# Designing a minibinder for a DUF6950 protein

Target, a DUF6950 domain-containing protein from Pseudomonadota: MACAVTPDRVMAEVERVMSRPFEWGPRDCCSAACDVFAALWGFDPMARFRGYRGARDALRLMADGGGLPKLCAQVSRETGLIEGHAPGGFGLTAIEGLPSLLICITPGTWAGKTLRGFALVRSADKGWCLAQTASDLDRPSGLCRPA

Starting 94-residue minibinder: MSTISANTLLQMLAKQLGMTLPAIDSPEERRRARRRLAERLREVGLEDVALDVERIDESDVSVETAERLLEEIEDSGAYERVAERHGSRARLAA

Predicted structure:
């Protein structure tokens, strides 16, 4: 039902969200990735940071959080994400030399926001995903909850 | 004290100016990036910012300096003019 997050669905959301021009705040490397994530999973990892405008505010958020890697680790703890690569997860690397959030299409293929669209890259420095089925855990159905 | 890498700042400035810079992996690449950014800044009438960008010779820059440079570009309206040239849709500030 609404819980199947496949590479094709992730790519469709990436194309929808990231095809518009870059804008610090509503559609930058972090907010665009988190918009895709929220469309797939129903919650926004950066919800408490939304509302900033312009590159200055984005810089201050990163600096106050100790950099994007620390922010990602903090957000993953707050939202129950685990380290891992899975379709629809988010990751961290540099896109065009800028530290950026990515969305995993499938392990080995990641999308990140550029000025005019998105770019596909082969790896992320780190990735986080929902704990769908941790091997050996008793979690029912993992990624999705009935409405 | 809070700092940001000079390479990250240069890439942020490039985004503000509608430029794509290659990855900066050496001091020589950083010098080229600074020159390209300064030239672009002069093209859009931001001589004082161009001079400040040319003065970035350390590997790290204070957050205060980075914020000032980004703010000057935003306050000038240059970012909105660049966005209009690159996008077919008018950008409404959020």
């Amino acid at each position: 039902m609404a819980c199947a997050v496949t590479p094709d669905r992730v790519m469709a959301e990436v194309e929808r969200v990231m095809s518009r021009p870059f804008e610090w705040g509503p559609r930058d490397c972090c907010s665009a990735a988190c918009d895709v994530f929220a469309a797939l999973w129903g919650f926004d990892p950066m919800a408490r940071f939304r509302g900033y405008r312009g590159a200055r505010d984005a810089l201050r958020l990163m600096a106050d959080g100790g950099g994007l890697p620390k922010l990602c680790a903090q957000v993953s703890r707050e939202t129950g994400l685990i380290e891992g690569h899975a379709p629809g997860g988010f990751g961290l690397t540099a896109i065009e030399g800028l530290p950026s959030l990515l969305i995993c299409i499938t392990p080995g293929t990641w999308a990140g926001k550029t000025l005019r669209g998105f770019a596909l890259v082969r790896s992320a420095d780190k990735g986080w995903c929902l704990a769908q089925t941790a091997s050996d855990l008793d979690r029912p159905s993992g990624l999705c909850r009935p409405a | 004290m809070s700092t940001i890498s000079a390479n990250t700042l240069l890439q942020m400035l490039a985004k503000q100016l509608g430029m794509t810079l290659p990855a900066i992996d050496s001091p020589e690449e950083r010098r080229r990036a600074r020159r390209r950014l300064a030239e672009r800044l002069r093209e859009v009438g931001l001589e004082d910012v161009a001079l400040d960008v040319e003065r970035i010779d350390e590997s790290d820059v204070s957050v205060e300096t980075a914020e000032r440079l980004l703010e000057e570009i935003e306050d000038s309206g240059a970012y909105e003019r660049v966005a209009e040239r690159h996008g077919s849709r008018a950008r409404l500030a959020a």

The target's site includes a helical face spanning Ala55 to Ala63, strand residues Leu98 and Pro99, and loops bearing Phe22, Trp24 and Glu96. The binder meets it mainly with helices 1 and 4. All structures and outcomes here are computed predictions, untested by experiment.

## 1. Ile24→Pro and Ala66→Ser

Binder loop residue Ile24 makes no lasting target contact, and Ala66, in helix 4, grazes target Leu59. This candidate is a keeper, predicted to bind far better, and becomes the best design so far.

Pro24 and Ser66 add no contacts, but binder Met1 now hydrogen-bonds to target Ala63, backbone to backbone, and meets target Gly66. Binder Met12 loses target Met62, and binder Gln16 loses its hydrogen bond to target Trp24. Proline may stiffen the loop, though neither mutation can be credited alone.

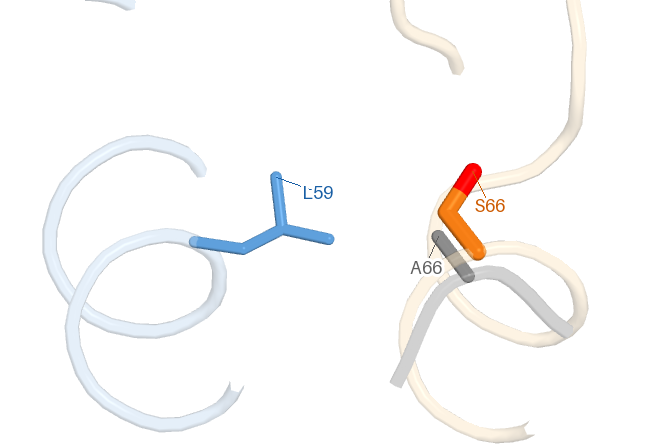
Ala66→Ser beside target Leu59, with the old side chain gray, the new one orange and target residues blue. Here and below, any dashes link polar atoms that lie close in one sampled model; the text goes by what most predictions agree on, which may be fewer bonds.

## 2. Asn7→Asp and Ser66→Ala

Asn7, in binder helix 1, brushes target Gly97, as Ser66 does target Leu59. The candidate is predicted to bind less strongly than the best design so far, and is dropped. Asp7 loses its faint contact while Ala66 keeps its own, differences too small to explain the result.

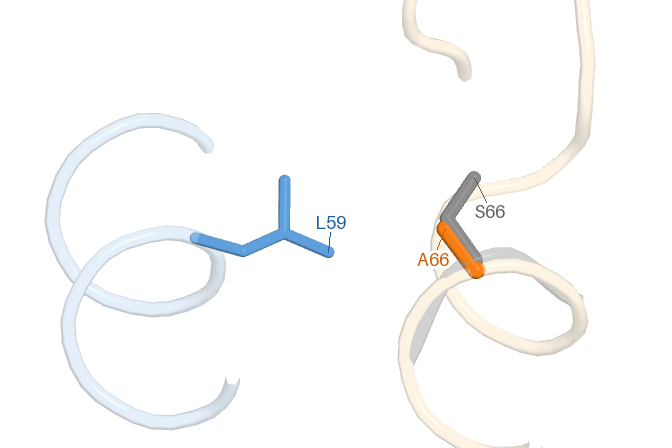
Ser66→Ala beside target Leu59.

## 3. Met12→Thr, Gln16→Glu and Met19→Gln

In binder helix 1, Met12 lies against target Trp24, Ala55 and Leu59, and Gln16 against Ala55. Binder loop residue Met19 skims target Leu115. With these mutations, predicted affinity falls steeply, and no reliable complex emerges. Short, polar threonine probably cannot fill methionine's hydrophobic niche, although the other mutations may contribute.

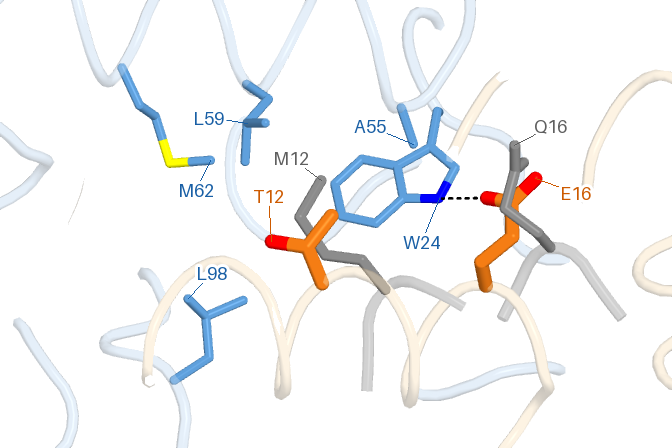
Met12→Thr and Gln16→Glu with target Trp24, Ala55, Leu59, Met62 and Leu98.

## 4. Ile4→Thr and Leu70→Ala

Binder strand residue Ile4 and helix 4 residue Leu70 both rest on target Leu59, and Leu70 also covers Ala55 and Arg56. The binder ends up binding far worse in the prediction, with no dependable placement. Both mutations remove hydrophobic bulk, plausibly leaving the target helix poorly covered.

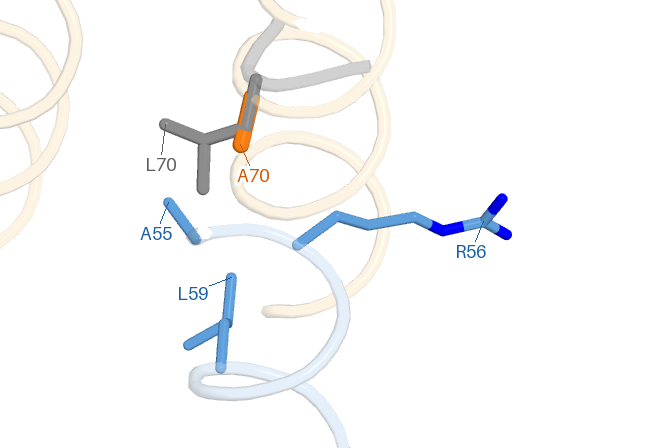
Leu70→Ala overlaid on the earlier design's pose, with target Ala55, Arg56 and Leu59.

## 5. Asn7→Asp, Gln16→Ala and Ser59→Gly

Binder Asn7 brushes target Gly97, Gln16 leans on target Ala55, and loop residue Ser59 has no regular target partner. When these mutations are introduced, predicted binding improves, and all three are carried forward.

Asp7 still brushes target Gly97, Ala16 lightly touches target Trp24, and Gly59 stays off the interface. Binder Glu74 gains close contact with target Ala55, so trimming Gln16 may make room there.

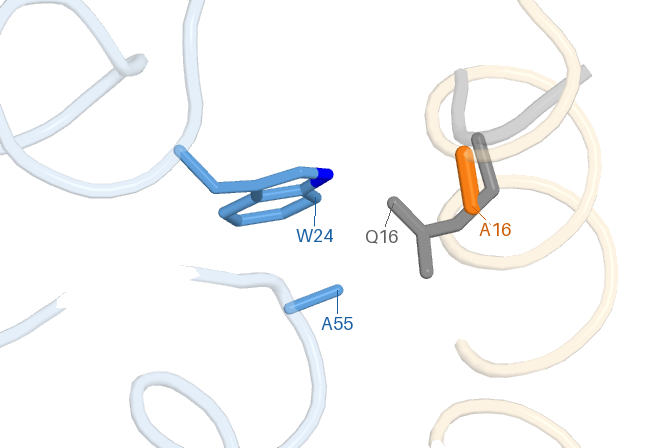
Gln16→Ala with target Trp24 and Ala55.

## 6. Ala23→Pro and Ser66→Ala

Binder loop residue Ala23 just reaches target Glu96, and Ser66 grazes target Leu59. This candidate is one to drop, as it is predicted to bind worse. Pro23 sits more fully against Glu96 and Ala66 still grazes Leu59, so the contacts leave the decline unexplained.

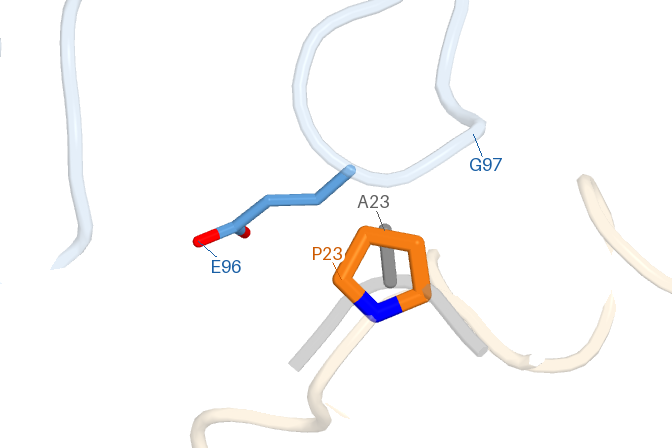
Ala23→Pro with target Glu96 and Gly97.

## 7. Ser5→Ala and Glu74→Asp

Binder strand residue Ser5 skims target Gly97. Glu74, in helix 4, nestles against target Gly54 and Ala55 and hydrogen-bonds to the backbone of Ala55 and Arg56. The candidate is predicted to bind more strongly and becomes the best design so far.

Ala5 makes no lasting contact, while Asp74 keeps all of glutamate's interactions. Binder Tyr79 gains a hydrogen bond to target Phe22's backbone, although Glu71 loses a salt bridge to target Arg56 and Met1 and Met12 lose some contact. Exposed backbone NH groups at a helix's start welcome a carboxylate, and the shorter aspartate may cap them with less flexibility to give up.

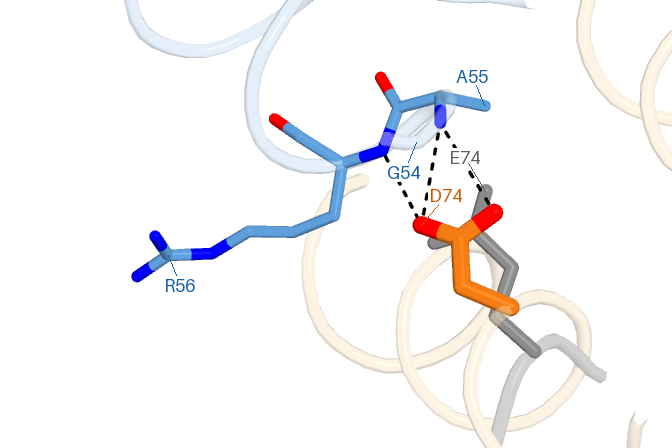
Glu74→Asp with target Gly54, Ala55 and Arg56.

## 8. Gln11→Met, Thr20→Gly and Glu67→Gln

Gln11, in binder helix 1, hydrogen-bonds to target Glu96's backbone and touches Leu98. Binder loop residue Thr20 brushes target Leu115 and Arg116. Glu67, in helix 4, lies along target Arg56 and Leu59 and forms a salt bridge with Arg60.

Affinity is expected to drop sharply, and the binder's position becomes uncertain. Methionine cannot donate that hydrogen bond and glutamine lacks the bridge's charge, so either could be responsible.

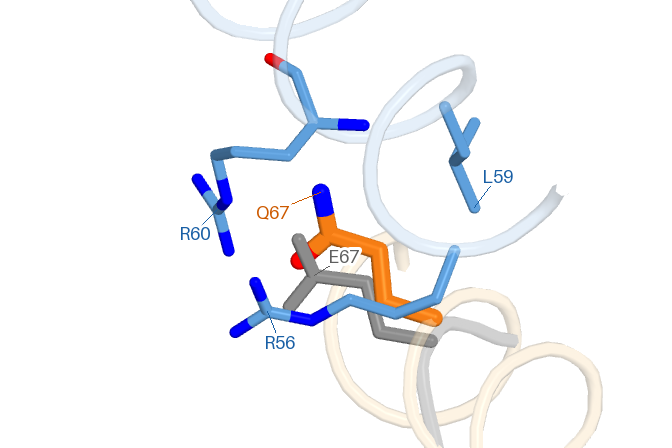
Glu67→Gln overlaid on the earlier design's pose, with target Arg56, Leu59 and Arg60.

## 9. Met12→Phe, Val63→Phe and Asp74→Thr

Binder Met12 touches target Trp24 and Leu59, Val63 in helix 4 touches target Leu59 and Ala63, and Asp74 caps the target helix. The modelled binder ends up binding much worse, without a trustworthy arrangement. Rigid rings may crowd the space around Leu59, and threonine removes the cap's charge.

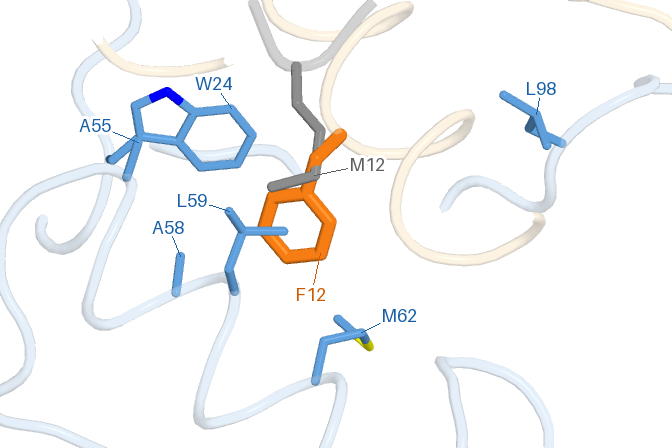
Met12→Phe with target Trp24, Ala55, Ala58, Leu59, Met62 and Leu98.

## 10. Ser66→Ala and Asp74→Glu

Binder Ser66 grazes target Leu59, while Asp74 bonds to the backbone of target Ala55 and Arg56. When both are mutated, predicted binding is greatly weakened.

Ala66 still grazes Leu59. Glu74 keeps Gly54 and the Ala55 hydrogen bond, but loses the Arg56 bond and its snug fit against Ala55. Binder Tyr79 also lets go of target Phe22. The longer side chain may fit this spot less well.

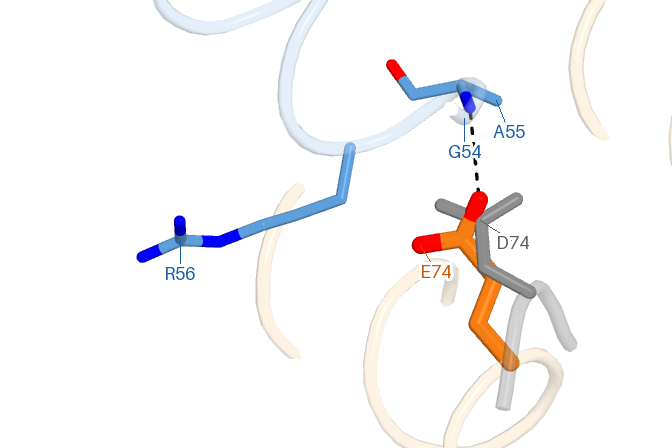
Asp74→Glu with target Gly54, Ala55 and Arg56.

## 11. Ser66→Ala and Tyr79→Ala

Binder Ser66 lightly touches target Leu59, and Tyr79, in helix 5, hydrogen-bonds to target Phe22's backbone. The prediction is essentially no gain and no loss, so the best design so far stands.

Ala66 keeps its light contact and Ala79 has none. Unless the mutations offset each other, the tyrosine bond is dispensable, and Ala66 alone is unlikely to explain candidate 10.

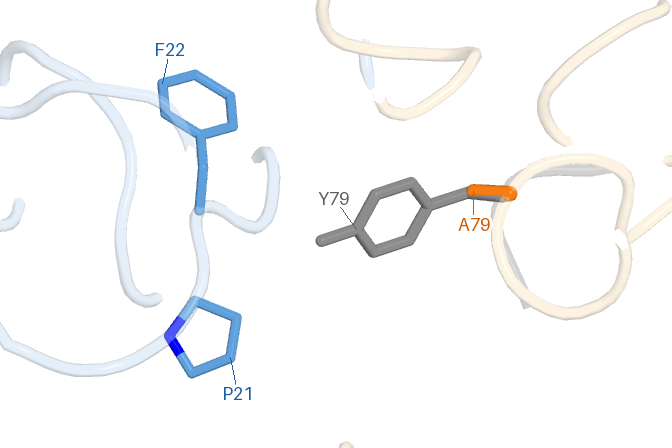
Tyr79→Ala with target Pro21 and Phe22.

## 12. Thr65→Glu and Asp74→Glu

Thr65, in binder helix 4, has no regular target contact, whereas Asp74 holds the backbone of target Ala55 and Arg56. The candidate is predicted to bind far less strongly than the best design so far.

Glu65 stays off the interface. Glu74 keeps aspartate's contacts this time, but the binder shifts and its Glu67 leaves target Leu59. Glutamate may need a different placement to make the same bonds. Together with candidates 7 and 10, this suggests a preference for aspartate, though none isolates it.

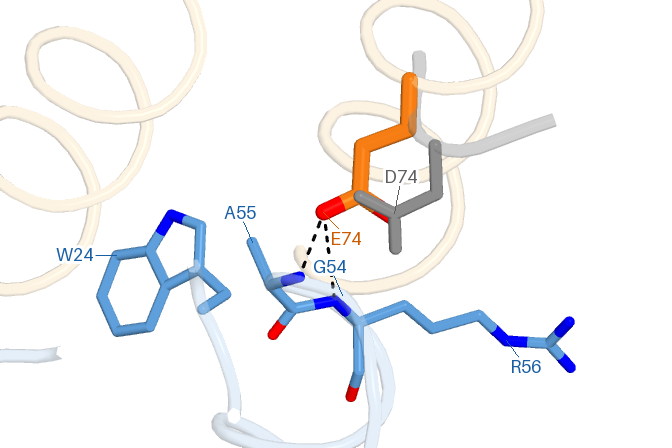
Asp74→Glu with target Trp24, Gly54, Ala55 and Arg56.

## 13. Lys15→Phe and Glu71→Trp

Lys15, in binder helix 1, lies against target Phe22, Trp24 and Leu98, and Glu71, in helix 4, against target Arg56. Predicted affinity decreases heavily, leaving no credible complex. Lysine's flexible chain may follow aromatic surfaces where a ring cannot, and tryptophan removes a favorable charge near the arginine.

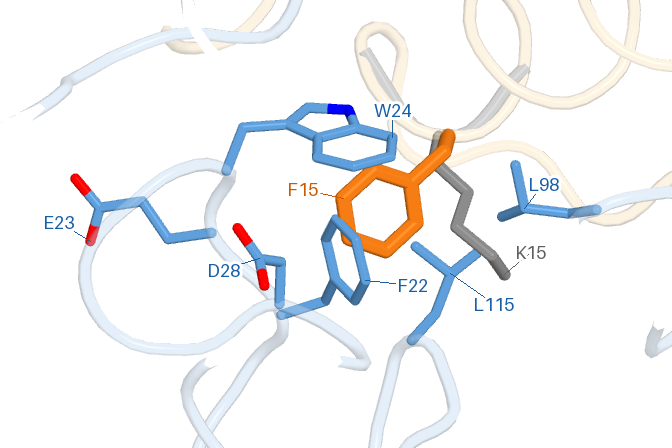
Lys15→Phe overlaid on the earlier design's pose, with target Phe22, Glu23, Trp24, Asp28, Leu98 and Leu115.

## 14. Ser66→Asp and Ala94→Met

Binder Ser66 grazes target Leu59, and the terminal Ala94 makes no lasting contact. The binder ends up with far poorer predicted binding and no reliable placement. A charge beside leucine may be costly, but such sparse contacts give no firm explanation.

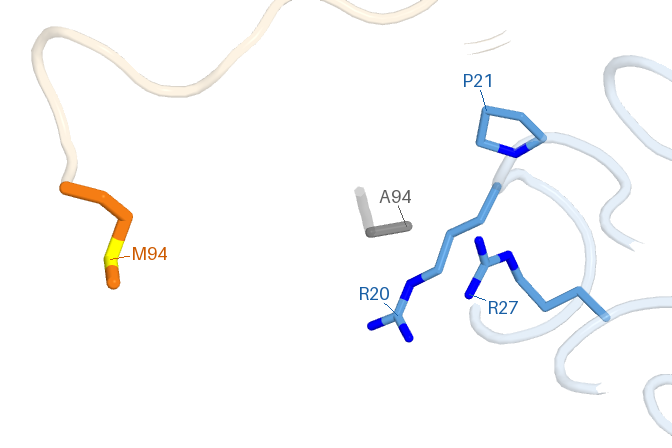
Ala94→Met overlaid on the earlier design's pose, with target Arg20, Pro21 and Arg27.

## 15. Met12→Val and Arg89→Asp

Binder Met12 rests on target Trp24 and Leu59, and loop residue Arg89 lies near the similarly charged target Arg116. When these mutations are introduced, predicted binding is severely weakened, and the complex cannot be modelled reliably.

Reversing the charge might relieve repulsion, so suspicion falls on valine. Threonine, phenylalanine and valine all lack methionine's long, flexible chain, although each is tested alongside other mutations.

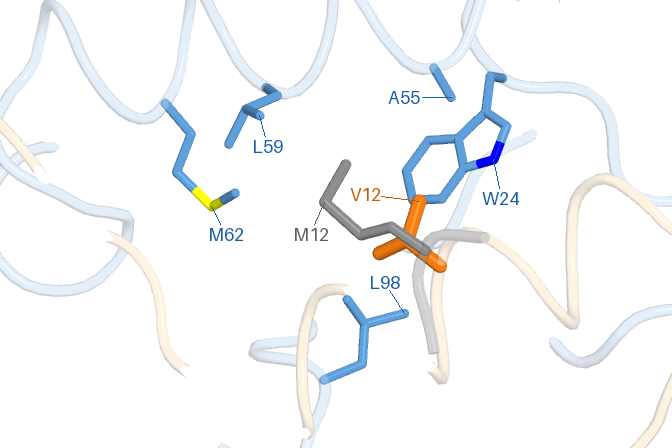
Met12→Val overlaid on the earlier design's pose, with target Trp24, Ala55, Leu59, Met62 and Leu98.

## 16. Leu21→Lys and Asp74→Tyr

Binder loop residue Leu21 skims target Glu96, and Asp74 caps the target helix at Ala55 and Arg56. This candidate is dropped, with much worse predicted binding and no settled placement. Bulky, neutral tyrosine probably cannot replace a compact carboxylate, though Lys21 may also contribute.

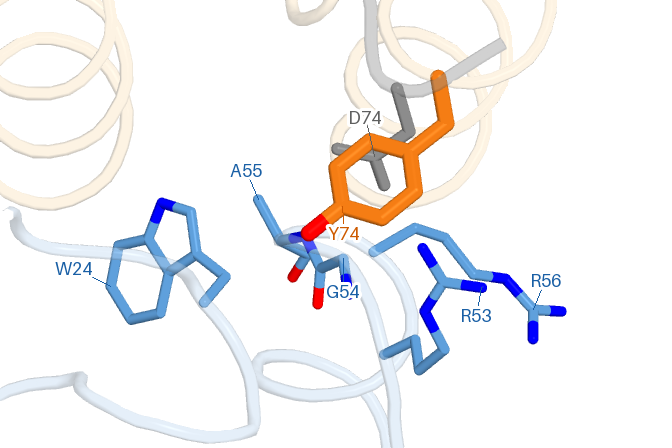
Asp74→Tyr overlaid on the earlier design's pose, with target Trp24, Arg53, Gly54, Ala55 and Arg56.

## 17. Thr8→Tyr and Leu70→Tyr

Thr8, in binder helix 1, hydrogen-bonds to target Gly97's backbone and touches Pro99. Binder Leu70 covers target Ala55, Arg56 and Leu59. The candidate is predicted to bind far less strongly, with no dependable complex. Either ring could overfill its site. With candidate 4, this hints that position 70 needs a medium-sized hydrophobic residue.

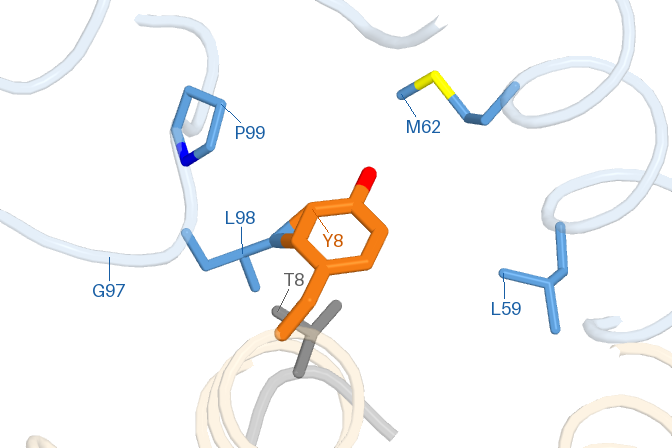
Thr8→Tyr with target Leu59, Met62, Gly97, Leu98 and Pro99.

## What this target wants

The best design overall is candidate 7, which carries Ser5→Ala, Asn7→Asp, Gln16→Ala, Ile24→Pro, Ser59→Gly, Ala66→Ser and Glu74→Asp. Its interface is confidently modelled, and it is predicted to bind far better than the starting design.

Final sequence: MSTIAADTLLQMLAKALGMTLPAPDSPEERRRARRRLAERLREVGLEDVALDVERIDEGDVSVETSERLLEEIDDSGAYERVAERHGSRARLAA

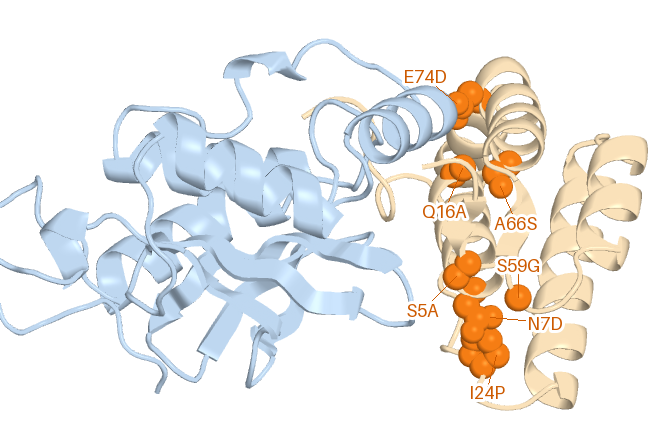
The final complex, with the target pale blue, the binder pale orange and side chains that differ from the start as orange spheres.

Because the mutations come in groups, individual preferences remain inferences. The predictions favor aliphatic side chains around target Leu59, supplied by binder Ile4, Met12, Val63 and Leu70, and the flexible chains of Met12 and Lys15 against target Trp24.

Around this patch, they favor a short carboxylate at binder position 74 to cap the target helix, and Glu67 to pair with target Arg60. Binder Thr8 and Gln11 provide hydrogen bonds to the backbone of target Gly97 and Glu96. Small residues suit binder positions 16 and 66, while Tyr79 appears optional.

The predictions argue against shrinking the central hydrophobic side chains, replacing closely fitted residues with aromatic rings, and lengthening or neutralizing the binder's aspartate cap.